# Recognition of a Laribacter DUF306 domain-containing protein by a minibinder

Target, a DUF306 domain-containing protein from Laribacter: MFKLSSLMLAAATSLLVTACATPGGQVASPLPQGKWSGPDGLTLMILDGQLYATTPCVKFGGPVGMQDGRLVTGSLMRTELGCQTHEAAAENALVGFFESSPAILRSGQNAMTLSSGTASMSFTRAPM

Starting binder: PPTISEAELRALLRRFREEIGGPGVADDVIFFLQVLRRQFALTRRQRRLFRRALREARREAAQ

Here is the predicted structure of the unmutated complex.
Amino acid sequence: MFKLSSLMLAAATSLLVTACATPGGQVASPLPQGKWSGPDGLTLMILDGQLYATTPCVKFGGPVGMQDGRLVTGSLMRTELGCQTHEAAAENALVGFFESSPAILRSGQNAMTLSSGTASMSFTRAPM
Amino acid sequence: PPTISEAELRALLRRFREEIGGPGVADDVIFFLQVLRRQFALTRRQRRLFRRALREARREAAQ
Repeated sequence: MFKLSSLMLAAATSLLVTACATPGGQVASPLPQGKWSGPDGLTLMILDGQLYATTPCVKFGGPVGMQDGRLVTGSLMRTELGCQTHEAAAENALVGFFESSPAILRSGQNAMTLSSGTASMSFTRAPM
Repeated sequence: PPTISEAELRALLRRFREEIGGPGVADDVIFFLQVLRRQFALTRRQRRLFRRALREARREAAQ
């Protein structure tokens, strides 16, 4: 009687929360302002429409906004003196990840995940 | 690139200094001021504000 498919139908209708775009428009979700700690020593700061990011070997930043629940950057400027040669692919992948307009998945006030569909990064809020 | 008013720019630079500034991060401050400067079409007076902020950051980096 109570089939798993009935529960899945109820869960599918609950996905209206994830698609909380207004009829005829987008739900304006705020940028995840503040300082965030990510993987591998990545520190991210989002302040006043600007993204500032550092790792132990590279800095990058530029304008940032949000569209359709995604973090949208302009072209990111990065330091000329980057990571060592053996880390260059990882450095390029990191900057490219942010330029890919990853989706913002918030978990309360102090955690978020950025997801590009092929990669994701989890962040926790850092003290200022 | 978009313009910014004098009042908005002064507030932005103040917030930036409060949230990012300090002697332990002087090289970060220098780089991010250059990032921020490139976001706007600046007047001559506004460019002077950025040059002052950069000089202060470079002075702190030398300490």

All structures, and all verdicts on whether binding rises, falls or holds, are computed rather than measured.

## Candidate 1

The binder receives isoleucine in place of Arg15, which forms a salt bridge with target Asp48, and methionine in place of Gln39, which rests on target Pro63. Taken together, the mutations are predicted to disfavor binding strongly, and the starting design remains the parent. No reliable complex emerges. Losing the charge pair is a plausible cause, though neither mutation is tested alone.

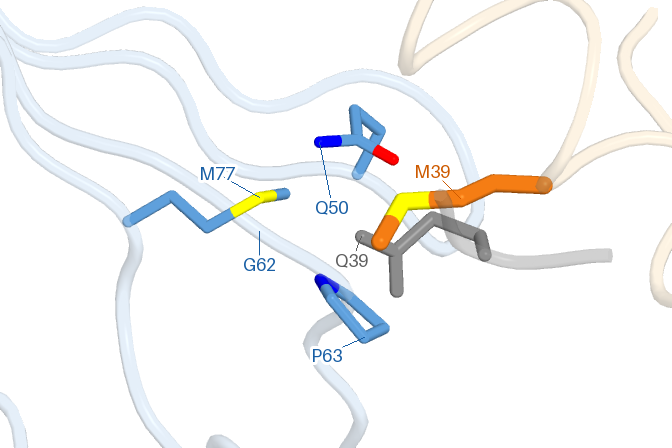
Methionine (orange) in place of Gln39 (gray), with target Gln50, Gly62, Pro63 and Met77 in blue. Throughout, dashed lines are the polar contacts of just the one model drawn; the text follows the consensus of the predictions, so the two can differ.

## Candidate 2

This candidate has isoleucine in place of Glu19, which meets target Leu47 and Met128 from helix 1, and tyrosine in place of Leu49, off the interface in helix 3. The change is predicted to help binding greatly, and the candidate becomes the parent.

Ile19 keeps both contacts, adds target Lys35 and Met45, and makes a backbone hydrogen bond to Lys35. Binder Asp28 gains a hydrogen bond to target Tyr52, while binder Phe32 loses touch with that ring. A branched hydrocarbon probably suits this largely nonpolar patch better than a carboxylate does. Tyr49 finds no lasting partner but could act indirectly.

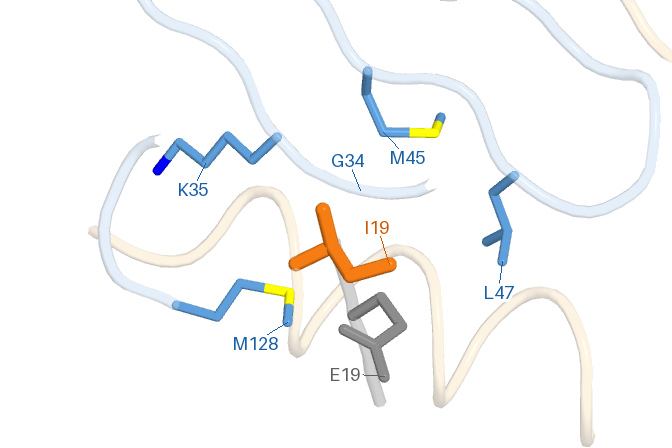
Isoleucine in place of Glu19, with target Lys35, Met45, Leu47 and Met128.

## Candidate 3

The mutation is threonine in place of Gly24, a binder loop residue with no persistent target contact. Predicted affinity improves over the parent, and the mutation is carried forward. Thr24 also stays clear of the target, so contacts do not explain the gain; it may make the loop less flexible.

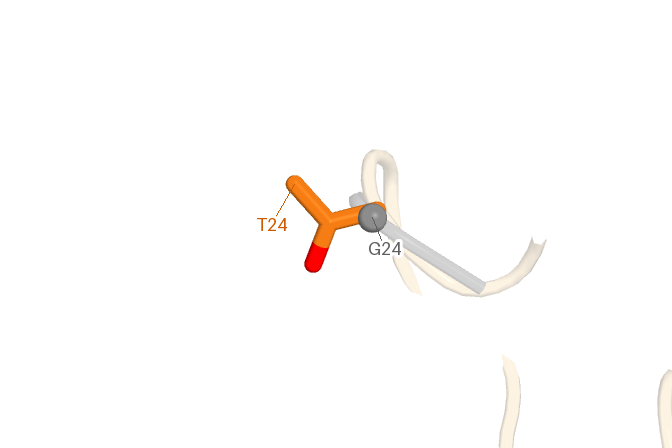
Threonine in place of Gly24, with no target residue near enough to draw.

## Candidate 4

Helix 1 takes methionine in place of Arg15, alanine in place of Glu18 and lysine in place of Ile20; helix 2 takes asparagine in place of Phe31. Arg15 pairs with target Asp48, Glu18 grazes target Met128, and Ile20 covers target Met45 and Tyr52. Phe31 nestles among target Tyr52, Lys59, Phe60, Met77, Arg78 and Thr79.

This binder is expected to engage the target far less tightly than the parent, and it cannot be placed with confidence. Losing the aromatic ring, breaking the salt bridge and putting charge on a nonpolar surface could each contribute.

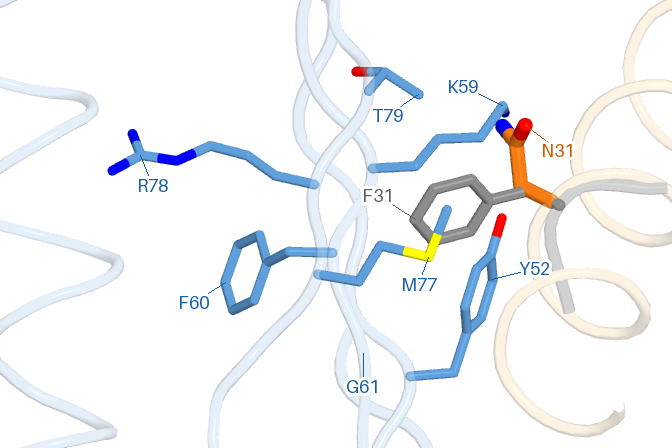
Asparagine in place of Phe31, overlaid on the parent's pose, with target Tyr52, Lys59, Phe60 and Met77 to Thr79.

## Candidate 5

Tyrosine in place of Ile20, which lies on target Met45 and Tyr52, accompanies phenylalanine in place of Asp28, which hydrogen-bonds to target Tyr52 and pairs with target Lys59. The prediction marks the pair as sharply affinity-reducing. The bound arrangement is uncertain, but phenylalanine can make neither polar link, and both rings may crowd the interface.

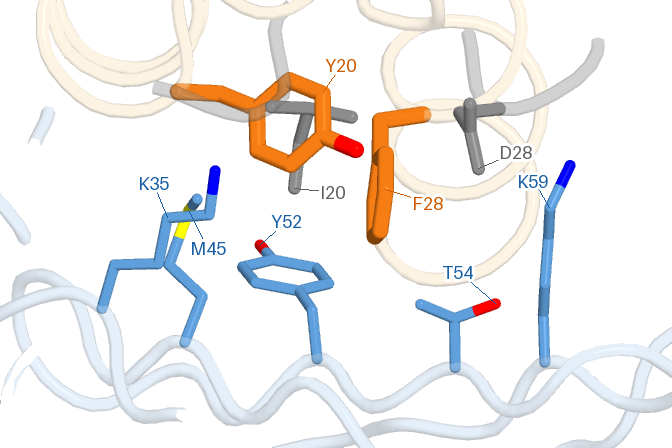
Phenylalanine in place of Asp28 and tyrosine in place of Ile20, with target Lys35, Met45, Tyr52 and Lys59.

## Candidate 6

The binder has valine in place of Glu18, which skims target Met128, and leucine in place of Phe32, which sits against target Met45 and Gln50. Together they appear, in the model, to disfavor binding heavily. Val18 has no stable contact, and Leu32 shifts to target Tyr52. Binder Ile20 loses its backbone hydrogen bond to target Lys35, and binder Val35 leaves target Gly62. The larger ring at position 32 may help seat both helices, though its role is not isolated.

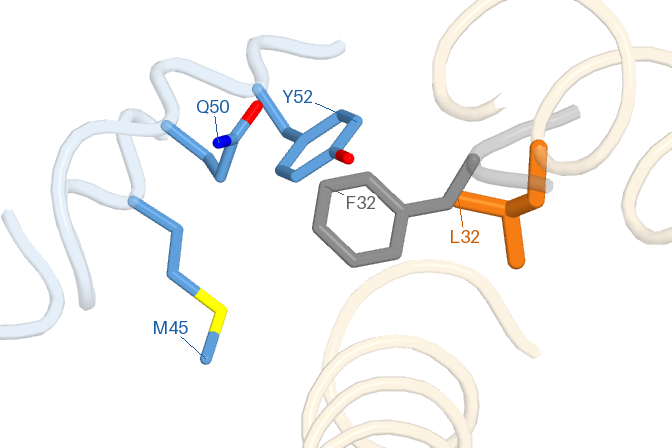
Leucine in place of Phe32, with target Met45, Gln50 and Tyr52.

## Candidate 7

Here methionine stands in place of Ile20, over target Met45 and Tyr52, and isoleucine in place of Val35, over target Gly61, Gly62 and Met77. The change is computed to be about neutral for binding and is not kept. Both residues preserve those contacts. Ile35 also reaches target Tyr52, but binder Phe31 loses that ring and binder Phe32 loses target Met45, so gains and losses may cancel.

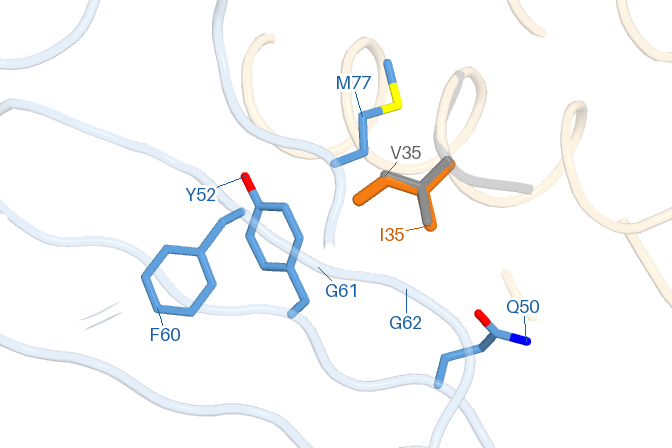
Isoleucine in place of Val35, with target Tyr52, Gly61, Gly62 and Met77.

## Candidate 8

The same two contact sites now take methionine in place of Ile20 and leucine in place of Val35. Arginine also appears in place of Ala11 and Glu56, both off the interface. Modelled affinity rises above the parent's, and all four mutations are adopted.

Met20 additionally reaches target Thr43, Leu35 keeps valine's partners, and neither arginine settles on the target. A few contacts lapse, including that of binder Ile19 with target Met45. Methionine's reach may help, but it brought no net gain in candidate 7, so credit belongs to the combination.

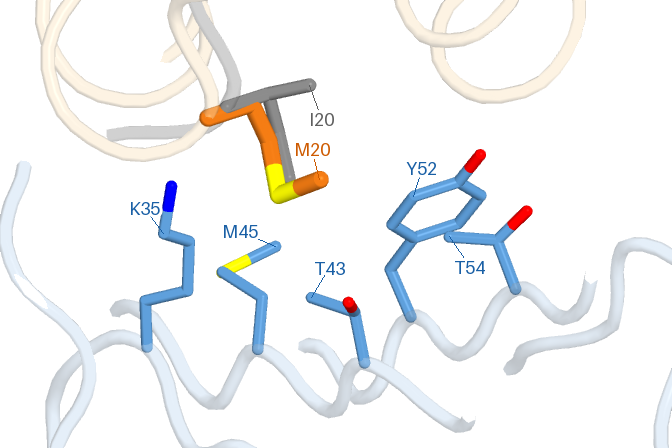
Methionine in place of Ile20, with target Lys35, Thr43, Met45 and Tyr52.

## Candidate 9

Helix 2 carries tyrosine in place of Asp28, glutamine in place of Phe31, threonine in place of Phe32 and isoleucine in place of Gln39. The first three original residues cover a surface including target Met45, Tyr52 and Lys59, while Gln39 hydrogen-bonds to target Gln50. The binder is predicted to hold the target much less tightly than the parent. No dependable pose is found, probably because aromatic packing and polar links vanish together.

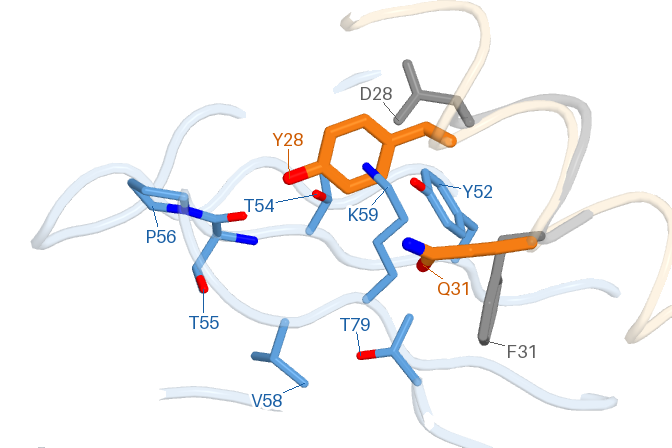
Tyrosine in place of Asp28 and glutamine in place of Phe31, overlaid on the parent's pose, with target Tyr52, Thr54, Lys59 and Thr79.

## Candidate 10

The sole mutation is phenylalanine in place of Gln34, which only brushes target Met77. It is computed to be essentially affinity-neutral, and the parent stands. The ring's contact is equally faint, suggesting that this edge position offers little surface to bury.

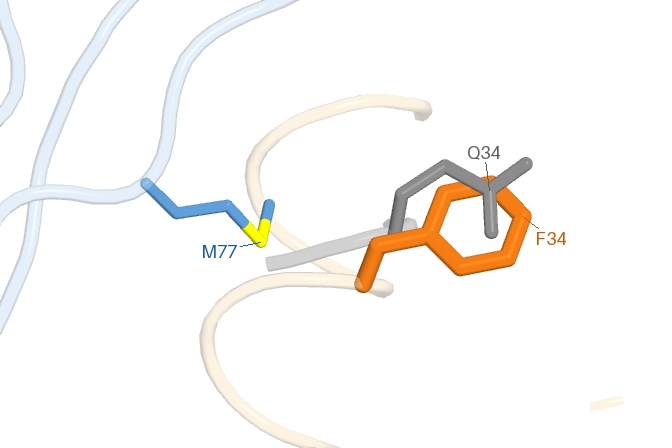
Phenylalanine in place of Gln34, with target Met77.

## Candidate 11

Phenylalanine in place of Asp27, which lightly meets target Lys59, comes with proline in place of Arg38, which leans on target Met77. As a pair, they are predicted to disfavor binding severely, and no convincing complex results. Proline lacks a backbone amide hydrogen and may distort helix 2; removing a negative charge near the target's lysine could add to the cost.

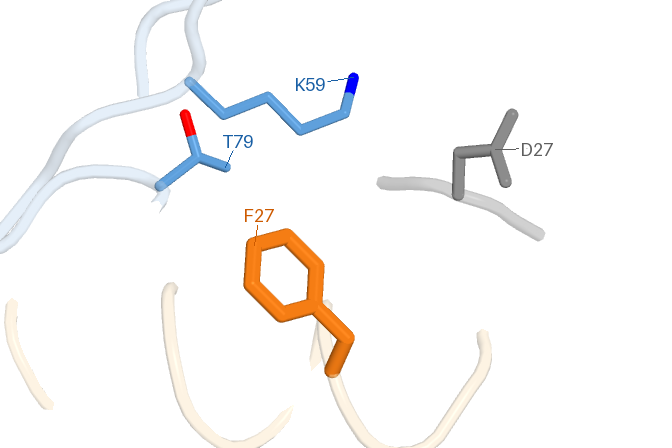
Phenylalanine in place of Asp27, overlaid on the parent's pose, with target Lys59 and Thr79.

## Candidate 12

Isoleucine appears in place of both Glu18, at the fringe near target Met128, and Asp28, the partner of target Tyr52 and Lys59. The change is expected to hurt binding badly and leaves the pose unresolved. As in candidate 5, a likely cause is that hydrocarbon cannot supply aspartate's hydrogen bond and salt bridge.

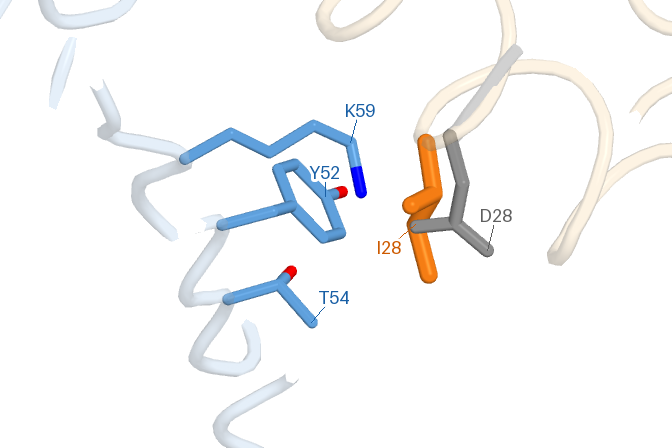
Isoleucine in place of Asp28, overlaid on the parent's pose, with target Tyr52, Thr54 and Lys59.

## Candidate 13

Helix 1 has tyrosine in place of Phe16, whose ring presses against target Met45 and Tyr52. Predicted affinity falls far below the parent's. Tyr16 keeps target Met45 but trades Tyr52 for Leu47, and binder Ile19 loses its backbone hydrogen bond to target Lys35. The added hydroxyl probably lacks room or a polar partner, displacing the ring and its neighbors.

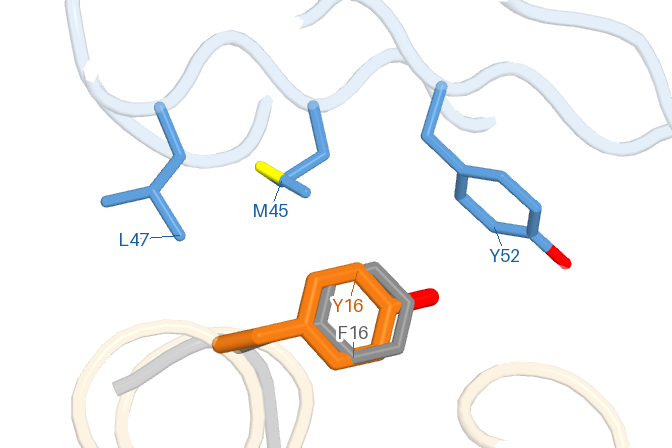
Tyrosine in place of Phe16, with target Met45, Leu47 and Tyr52.

## Candidate 14

The mutations are valine in place of Phe16, glutamine in place of Asp27, tryptophan in place of Gln34 and asparagine in place of Leu35. Phe16 contacts target Met45 and Tyr52, Leu35 covers target Gly61, Gly62 and Met77, and the other two are peripheral. This binder is modelled as engaging far more weakly than the parent, with no trustworthy pose. Shrinking one nonpolar contact and making another polar are the likeliest causes.

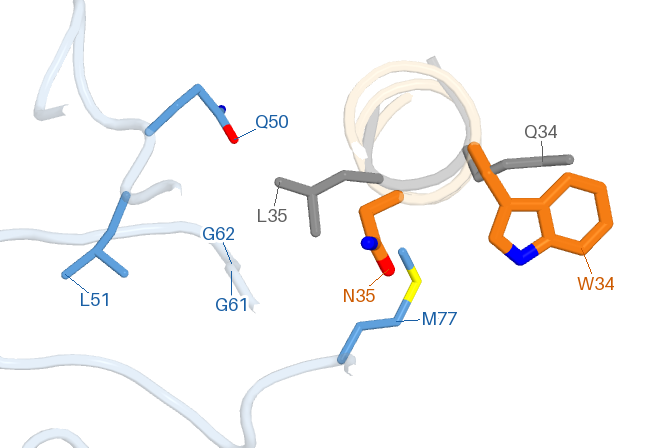
Asparagine in place of Leu35 and tryptophan in place of Gln34, overlaid on the parent's pose, with target Gln50, Gly61, Gly62 and Met77.

## Candidate 15

This candidate combines tryptophan in place of Asp28, which bridges target Tyr52 and Lys59, with valine in place of Gln39, which meets target Gln50 and Pro63. The calculation classes the pair as strongly affinity-reducing. No clear binding mode emerges, plausibly because helix 2 loses polar anchors at both ends.

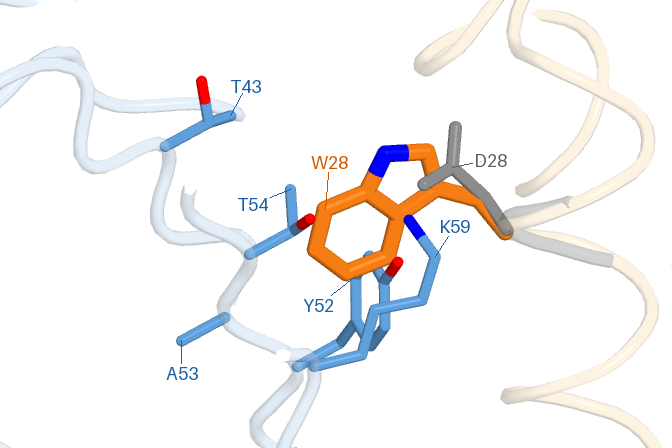
Tryptophan in place of Asp28, overlaid on the parent's pose, with target Tyr52, Thr54 and Lys59.

## Candidate 16

The binder takes lysine in place of Arg38, which lies against target Met77. Taken on its own, the mutation is predicted to be roughly binding-neutral and is not adopted. Lys38 keeps the contact, presumably because both side chains have a long aliphatic stem.

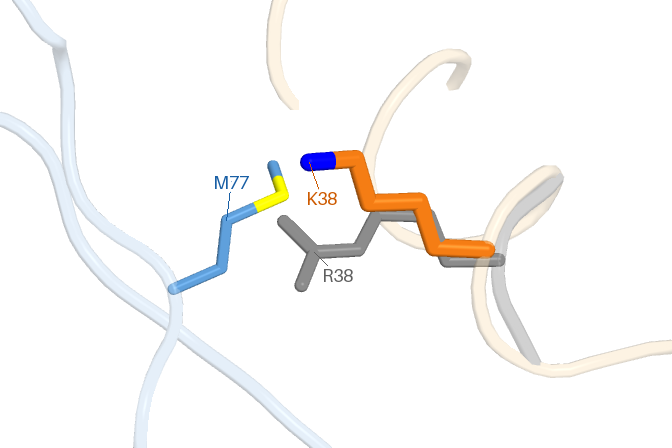
Lysine in place of Arg38, with target Met77.

## Candidate 17

Away from the interface, serine stands in place of Thr3, glutamine in place of Glu8 and methionine in place of Gln46. They accompany valine in place of Leu35, which touches target Gly61, Gly62 and Met77. The change is modelled as about neutral for binding, so the parent is retained. Val35 meets the same residues, and a few earlier contacts return elsewhere, suggesting that either aliphatic side chain fits.

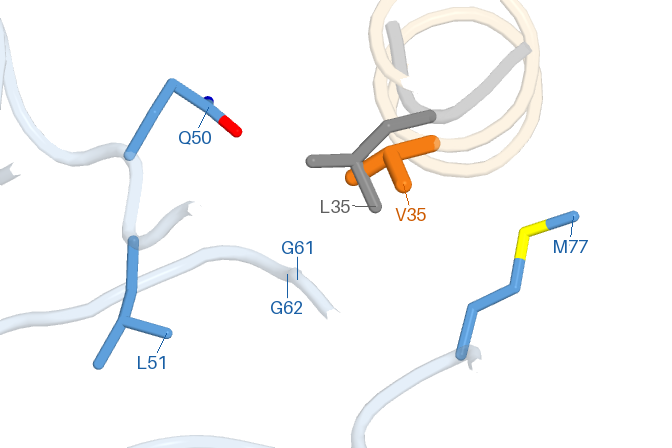
Valine in place of Leu35, with target Gly61, Gly62 and Met77.

## What the target wants from a binder

The best design is candidate 8, predicted to bind far better than the start. It carries Arg11, Ile19, Met20, Thr24, Leu35, Tyr49 and Arg56.

Final binder: PPTISEAELRRLLRRFREIMGGPTVADDVIFFLQLLRRQFALTRRQRRYFRRALRRARREAAQ

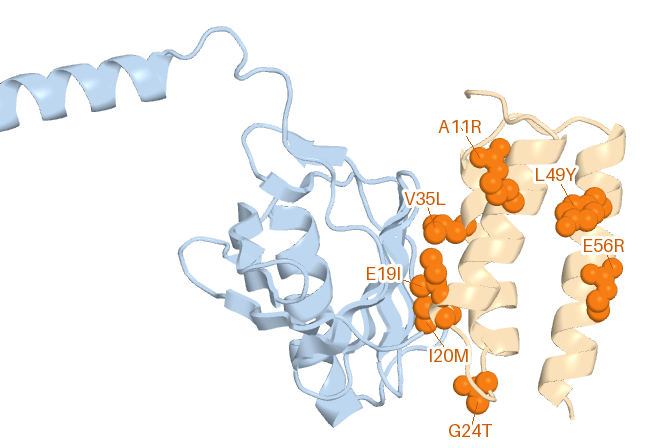
The final complex, with the target pale blue, the binder pale orange and the mutated side chains as orange spheres.

The predictions favor two helices presenting a nonpolar face to the target's strands. On helix 1, they favor phenylalanine at 16, isoleucine at 19 and methionine or isoleucine at 20, covering target Met45, Leu47 and Tyr52, with backbone hydrogen bonds to target Lys35. On helix 2, they favor keeping Phe31 and Phe32, with valine, isoleucine or leucine at 35 over target Gly61 and Gly62.

The favored polar anchors are binder Asp28 with target Tyr52 and Lys59, binder Arg15 with target Asp48, and binder Gln39 with target Gln50. Every candidate that replaces one fares much worse, though always alongside other mutations. At the rim, binder position 34 tolerates phenylalanine and position 38 lysine.

The clearest thing to avoid is tyrosine at binder position 16. On the evidence of combined mutations, the predictions also argue against hydrophobic or aromatic residues at 28, smaller residues at 31 or 32, polar residues at 20 or 35, and proline within helix 2.